# Fitting a helical minibinder to a hookworm DUF4440 protein

This site asks a helical binder to cover a surface made largely of β-strands, where nonpolar and aromatic side chains lie among charged ones. The chemical problem is to bury the former without stranding the latter. The target is a DUF4440 domain-containing protein from Necator americanus, and the binder has 66 residues. Every structure and every judgment about binding here is a computational prediction, not a measurement.

Target sequence: MGSSPEAKSILAPLILEMKESLEEGNIDKIAAFYDPDAVFIEIGKSGVWGKEIKPKLMEWDQRLGKTTYKPTEEKYEMAGDYIIITMNVDVKSEKMGDIKMKITQIWRKSNNTYLIMHDEFAVL

Starting binder: MRTDEEIEEIIEERVKIIIIVLIISKRLGQPKTREEVRAHFEVLGEKFGLTDEEIDDLVDLVMEAV

A model of the two together, with the target as the first chain:
């Protein structure tokens, strides 16, 4: 099954905004995409929940330094109030060089927007 | 402070989310191991006072659903 056009129209602008926030290193803006009860997982390495996500984002920002992010092969699905995105991301990092990631995120409808409830990734 | 009902709702939602993740991971040719699934519930277990047995029951539930 290909990508859902409805899910893409909703989520793609949010993905772009998050990409820009990551490239700015603006931790408060990045953290604001996460629901207070969200989970953030580096597959096979670590997992944090809720209020622990912001410190983890700060840790990654410091490790990476200045970055650019290029999402590719984005696939969008809808399941009720959830939108699921899977994607590859090419990251150019000042401190770590070129990094490839595989990311799965589940966003949940919240008021008039969506927030991340589940964010998991693997460094390839 | 979260009530028992709020905690049950959070856990119920996590079960749904993990089932979705398992389906997608399997579709991508990278099925999750039981240990990876358990790790997700362990992230919550300490905060909500879940026993190891309760965590294992949740893992069994989601692993059987897919």
């Amino acid at each position: 099954m290909g990508s859902s056009p409805e899910a893409k129209s909703i989520l793609a602008p949010l993905i772009l905004e998050m990409k820009e926030s990551l490239e700015e290193g603006n931790i408060d803006k990045i953290a604001a995409f996460y629901d207070p009860d969200a989970v953030f997982i580096e597959i096979g390495k670590s997992g944090v929940w809720g209020k622990e996500i912001k410190p983890k984002l700060m840790e990654w920002d410091q490790r990476l330094g200045k970055t650019t992010y290029k999402p590719t092969e984005e696939k969008y699905e809808m399941a009720g109030d959830y939108i699921i995105i899977t994607m590859n991301v090419d990251v150019k990092s000042e401190k770590m060089g070129d990094i490839k990631m595989k990311i799965t995120q589940i966003w949940r409808k919240s008021n008039n927007t969506y927030l991340i409830m589940h964010d998991e990734f693997a460094v390839l | 402070m979260r009530t028992d009902e709020e905690i049950e709702e959070i856990i119920e939602e996590r079960v749904k989310i993990i089932i979705i993740v398992l389906i997608i991971s399997k579709r991508l040719g990278q099925p999750k191991t039981r240990e990876e699934v358990r790790a997700h519930f362990e992230v919550l277990g300490e905060k909500f006072g879940l026993t190891d047995e309760e965590i294992d029951d949740l893992v069994d539930l989601v692993m059987e659903a897919v």

Each mutant is built on the incumbent, the best design so far, and compared with it. Residues belong to the binder unless marked as the target's.

## K32F and L44S

With K32F and L44S, predicted affinity falls sharply. In the starting design, loop residue K32 forms a salt bridge with target E120, and L44 in helix 2 rests on target W49. The mutant has no reliable pose, so losing the charge and the nonpolar cover are only plausible causes. Neither mutation is kept.

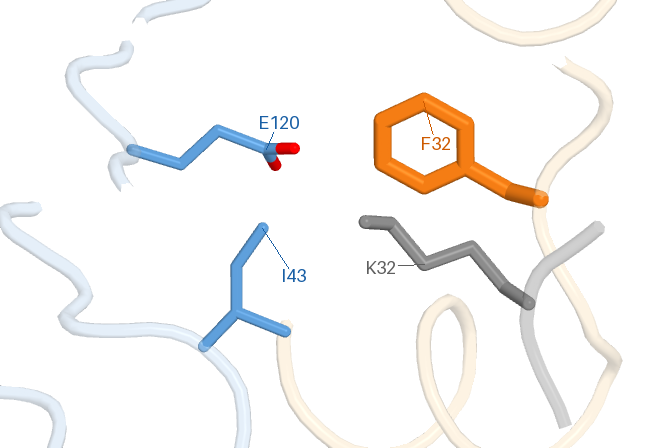
K32F near target I43 and E120, with the old side chain gray, the new one orange and target residues blue. Here and below, any dashes link polar atoms that lie close in one sampled model; some don't hold up in repeat predictions, and the text doesn't count them.

## I17F and I20L

The helix 1 pair I17F and I20L is predicted to be very harmful. I17 lies against target Y82, M117 and H118, and I20 against target Y82, I84 and I106. A phenyl ring may crowd this patch, but the mutant cannot be placed with confidence and the two effects cannot be separated. The starting design stays.

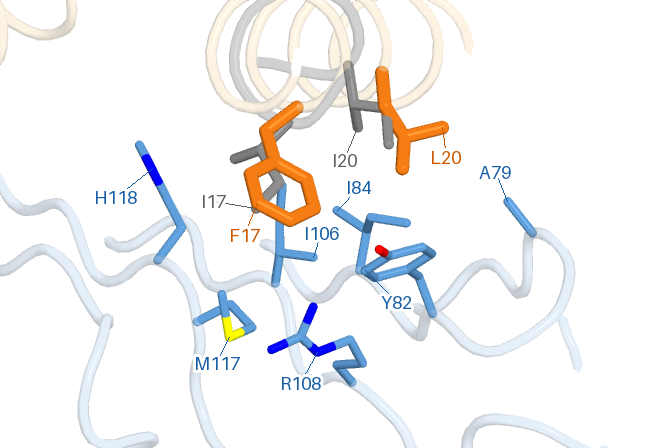
I17F and I20L with target Y82, I84, I106, M117 and H118.

## E13Q and R14F

Predicted binding is much weaker with E13Q and R14F, also in helix 1. E13 hydrogen-bonds to target Y82 and pairs with target R108, while R14 donates hydrogen bonds to the backbone of target D37 and M117. Glutamine lacks the charge and phenylalanine the donors, which may explain why no dependable pose emerges. Both are dropped.

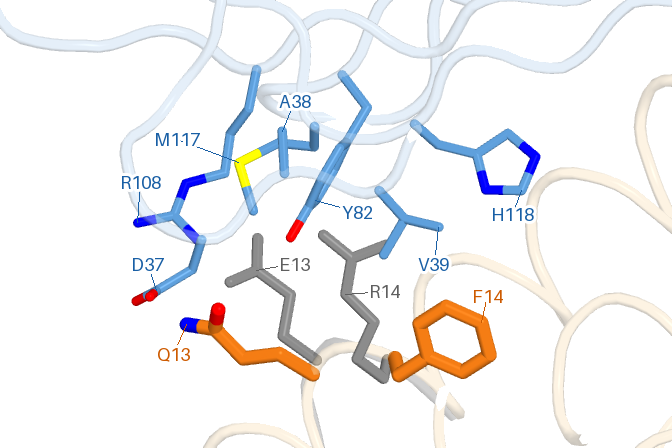
E13Q and R14F with target D37, Y82, R108 and M117.

## A39F and H40A

A39F and H40A in helix 2 raise predicted affinity. A39 has no persistent contact, whereas F39 lies on target S46 and G47. Next door, H40 packs against target I41, which A40 only grazes. Glycine leaves backbone exposed for a ring to cover, a possible gain that outweighs the smaller neighbor. This mutant becomes the incumbent.

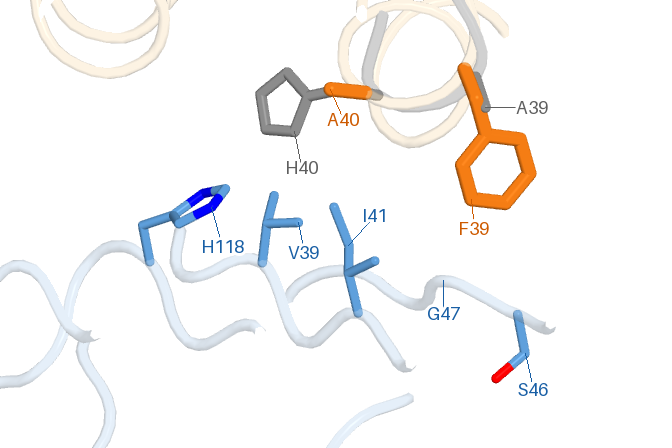
A39F and H40A with target I41, S46 and G47.

## R14S

On its own, R14S greatly decreases predicted affinity. Serine keeps neither the hydrogen bonds to the backbone of target D37 and M117 nor the packing on target V39, and L44 also loses target W49. In this background, the long arginine appears to help seat the binder. It is retained.

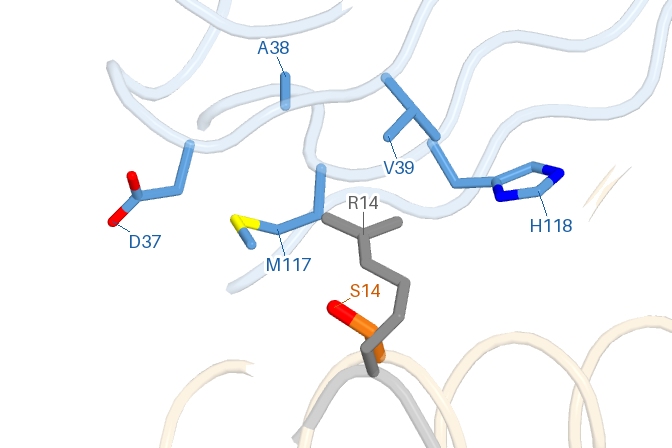
R14S with target D37, V39 and M117.

## K32F and K47E

Combining K32F with K47E makes predicted binding far weaker. F32 touches target I43 and E120 but cannot form lysine's salt bridge. In helix 2, E47 stays on target W49 and adds a hydrogen bond to it, and Q30 gains one to target K102. These additions seemingly cannot offset the lost ion pair or an acid placed near target E52. The incumbent stands.

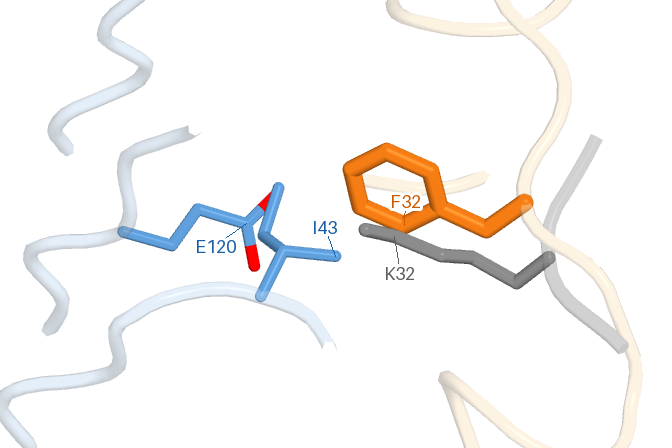
K32F with target I43 and E120.

## R2H and Q30Y

Predicted affinity is much lower for the loop mutations R2H and Q30Y. R2 forms a salt bridge with target D37, which the shorter, mostly neutral histidine scarcely reaches. Y30 packs against target K102, which Q30 only brushes. The lost charge pair is a likely cost, though it is not isolated. Neither mutation carries forward.

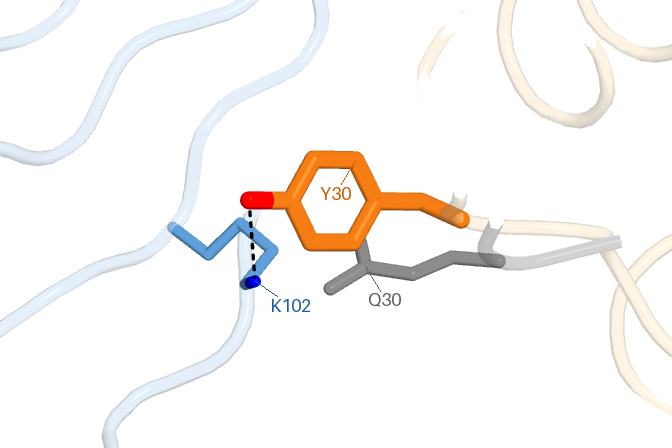
Q30Y near target K102, with the old binder laid onto the new pose.

## F39R

F39R alone is predicted to be strongly harmful. The ring's contacts with target S46 and G47 give way to a glancing touch on target G44, and I24 loses target I84. A flat, nonpolar group evidently suits this spot better than a flexible cation. F39 stays.

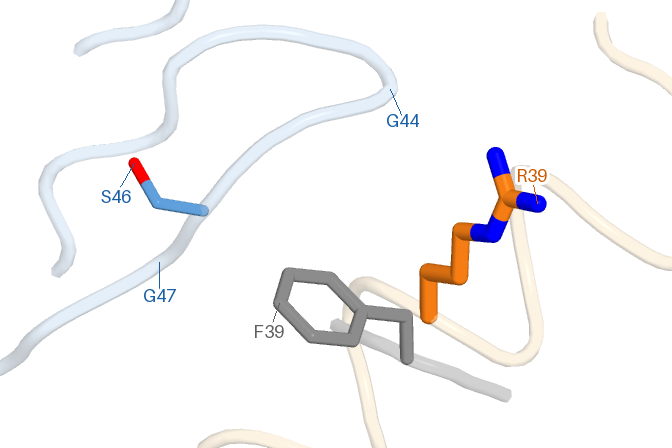
F39R with target G44, S46 and G47.

## I20L and V21L

Predicted affinity increases with I20L and V21L in helix 1. L20 keeps target Y82 but gives up target I84 and I106, while L21 meets target I106 and H118 just as valine does. The contacts do not explain the gain, although leucine generally favors helices. Both are adopted, and since I20L is acceptable here, suspicion for the earlier loss shifts toward I17F.

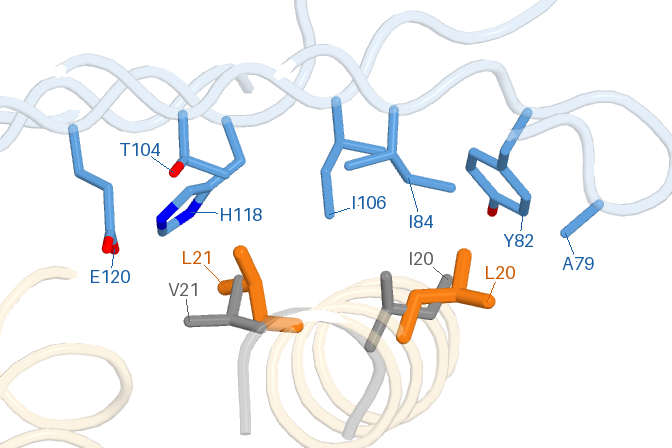
I20L and V21L with target Y82, I84, I106 and H118.

## R27M and K32S

R27M and K32S weaken predicted binding. In helix 1, M27 preserves arginine's packing on target M1 but not its salt bridge with target E77. S32 loses target E120 and finds no lasting partner. New packing between E36 and target I43 apparently does not repay the missing charges, and the mutant is set aside.

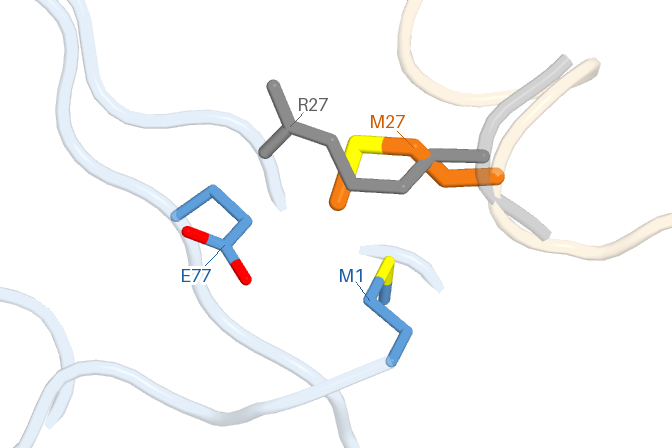
R27M with target M1 and E77.

## L44P and V59T

Predicted binding is stronger with L44P and V59T. Like leucine, P44 contacts target V39 and W49, and position 59 in helix 3 has no regular target contact before or after. L20 gains target A79, while R14 loses a hydrogen bond to target H118. Proline usually strains a helix, and these contacts offer no clear reason for the improvement. Both mutations join the incumbent.

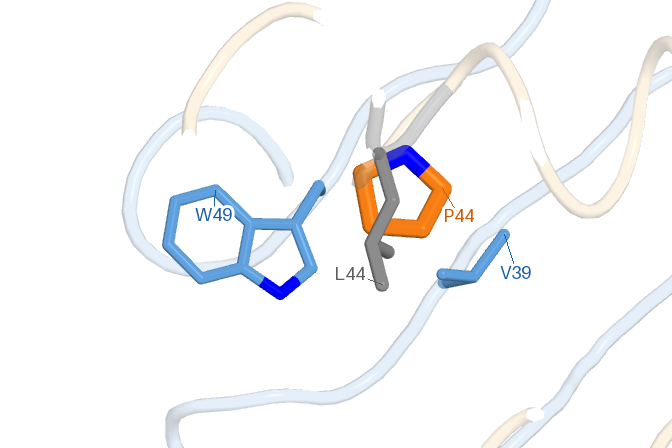
L44P with target V39 and W49.

## I10K and E13F

With I10K and E13F in helix 1, predicted affinity falls steeply. K10 trades isoleucine's packing on target D37 for a salt bridge, while R2 loses both that aspartate and target W49. F13 hardly meets target Y82 and R108, giving up glutamate's hydrogen bond and ion pair. Lysine may merely displace R2, leaving the loss at 13 uncompensated. Both are discarded.

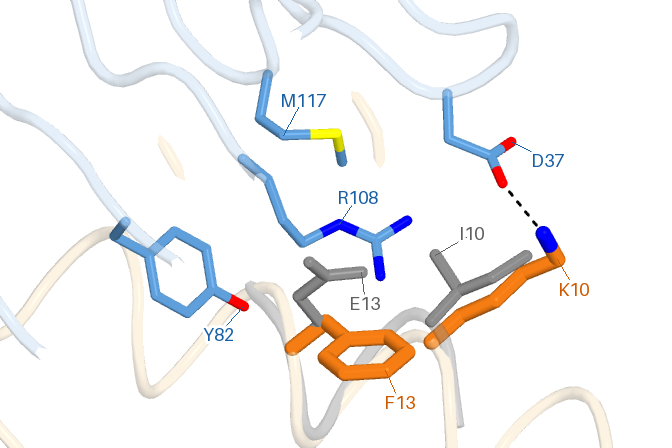
I10K and E13F with target D37, Y82 and R108.

## F48L

The single mutation F48L is predicted to be helpful. Both side chains pack from helix 2 against target W49, so the contacts alone do not account for the difference. The smaller leucine may fit more comfortably beside the indole ring. It is carried forward.

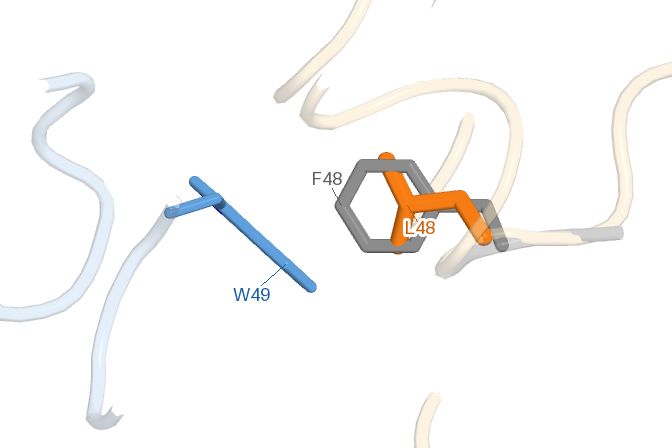
F48L with target W49.

## L21I and L28R

Predicted affinity is about unchanged by L21I and L28R in helix 1. I21 keeps target I106 and H118. R28 exchanges leucine's contact with target T86 for a salt bridge to target E77, but also presses against the positive target K75. Attraction and repulsion may cancel. The incumbent keeps both leucines.

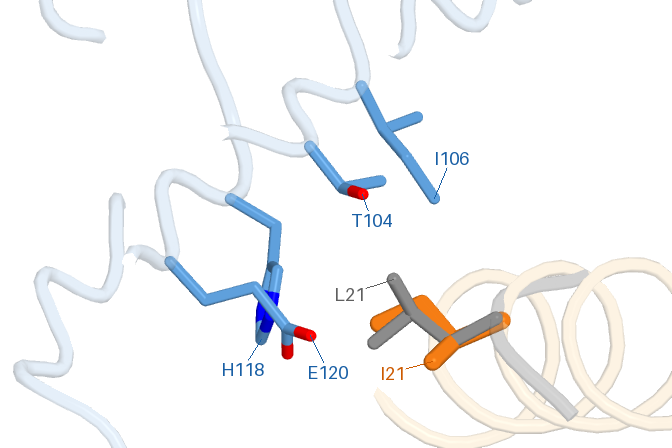
L21I with target I106 and H118.

## R14S and Q30E

Together, R14S and Q30E are predicted to be harmless. S14 again loses arginine's contacts, but loop residue E30 forms a salt bridge with target K102 where glutamine has no steady partner. I17 and L20 gain target I106, and L20 leaves target A79. Either the new ion pair compensates or this incumbent depends less on R14. With no net gain, neither mutation is adopted.

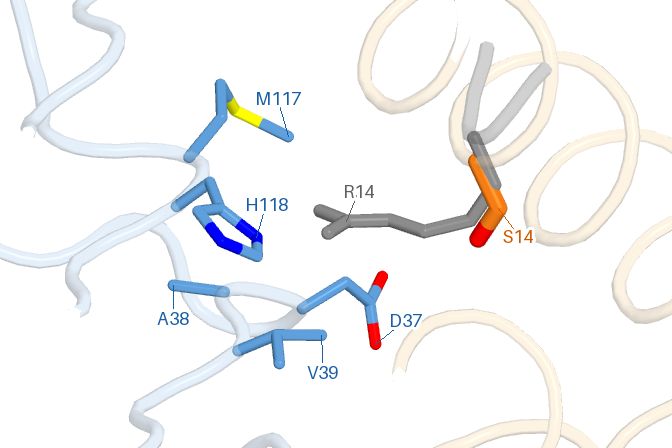
R14S with target D37, V39 and M117.

## P44R and K47R

Predicted affinity is lower with P44R and K47R in helix 2. R44 retains target V39 and W49 and adds a salt bridge to target D37. R47 stays on target W49 but lacks lysine's bridge to target E52. Meanwhile R14 loses its hydrogen bonds to the target backbone, and V43 gains target I41 but leaves target W49. The larger side chains may unsettle their neighbors, and neither is kept.

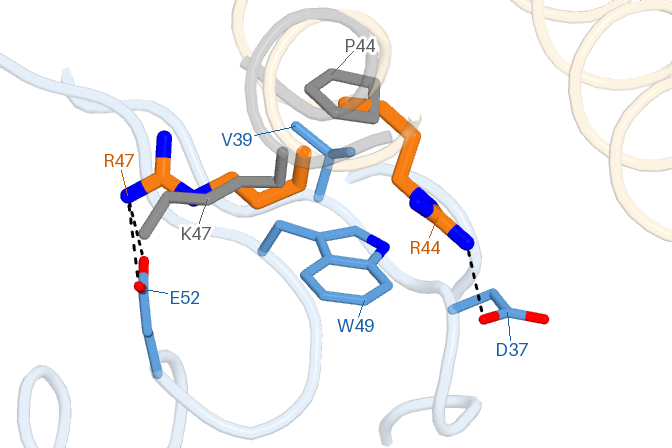
P44R and K47R with target D37, V39, W49 and E52.

## L20E and V43F

L20E and V43F produce a large decrease in predicted affinity. E20 keeps target A79 but loses target Y82 and I84. V43 nestles among target V39, G47, V48 and W49, whereas F43 reaches only target G47, and F39 loses that glycine. L21 gains target T104 and E120. A charge in a nonpolar patch and a ring in a snug space could each be costly. The incumbent remains.

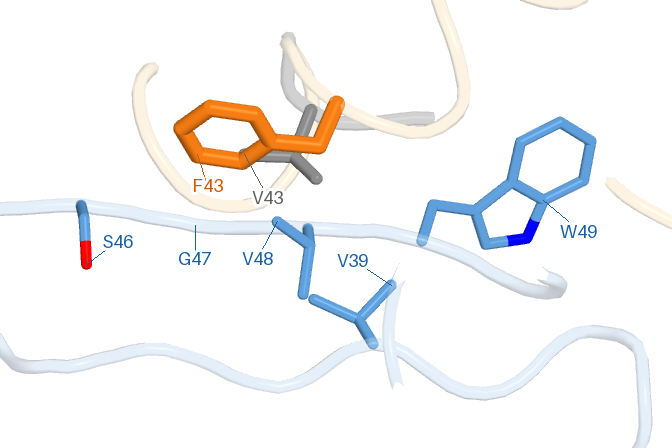
V43F with target V39, G47, V48 and W49.

## R14H and I18Q

R14H with I18Q leaves predicted binding essentially level. H14 keeps the packing on target V39 and the hydrogen bond to the backbone of target D37, though not to target M117. Further along helix 1, Q18 skims target H118, where isoleucine has no stable contact. I17 gains target I106, and Q30 hydrogen-bonds to target K102. Histidine seems to do part of arginine's job, but the incumbent is unchanged.

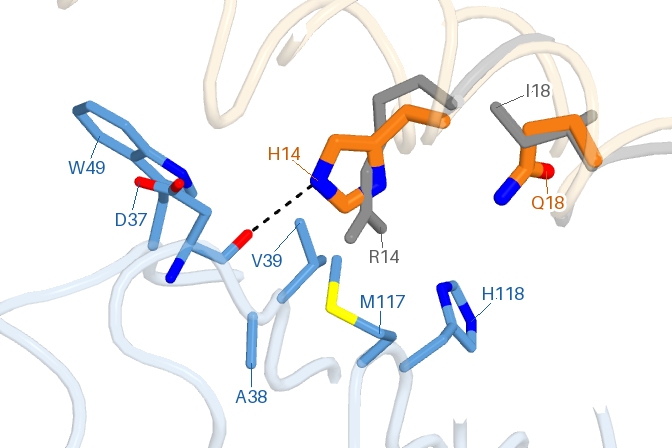
R14H and I18Q with target D37, V39, M117 and H118.

## What this target wants from a binder

The best design is the F48L mutant, which also carries I20L, V21L, A39F, H40A, L44P and V59T. Its interface is modelled with confidence, and its predicted binding is far stronger than that of the starting design.

Final binder: MRTDEEIEEIIEERVKIIILLLIISKRLGQPKTREEVRFAFEVPGEKLGLTDEEIDDLTDLVMEAV

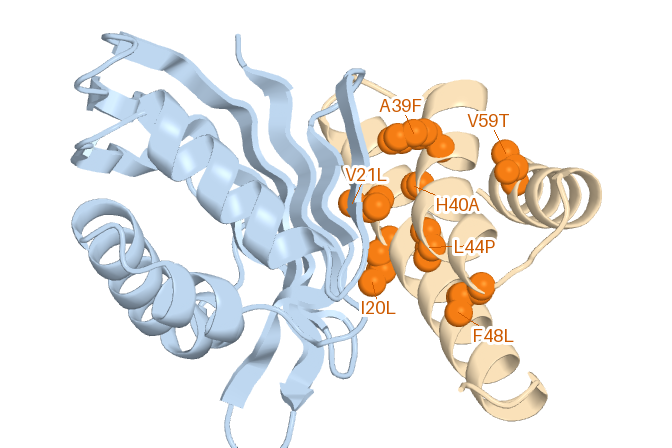
The final complex, with the target pale blue, the binder pale orange and side chains that differ from the start as orange spheres.

The predictions favor aliphatic side chains at 17, 20 and 21, covering target Y82, I84, I106 and H118. In helix 2 they favor phenylalanine at 39 over target S46 and G47, with compact V43, P44 and L48 around target W49. Single mutations directly support the choices at 39 and 48, while the others rest on paired changes.

Around this packing, the predictions favor complementary charges: R2 with target D37, E13 with target R108, R27 with target E77, K32 with target E120 and K47 with target E52. Arginine at 14 bonds to the target backbone, though serine or histidine is tolerated in later backgrounds alongside a second mutation.

The modelled results argue against removing those charge pairs, putting a charge at 20 or 39, or placing bulky rings at 17 or 43. A new salt bridge is not enough in itself, especially when it comes with a nearby like charge or the loss of an existing interaction.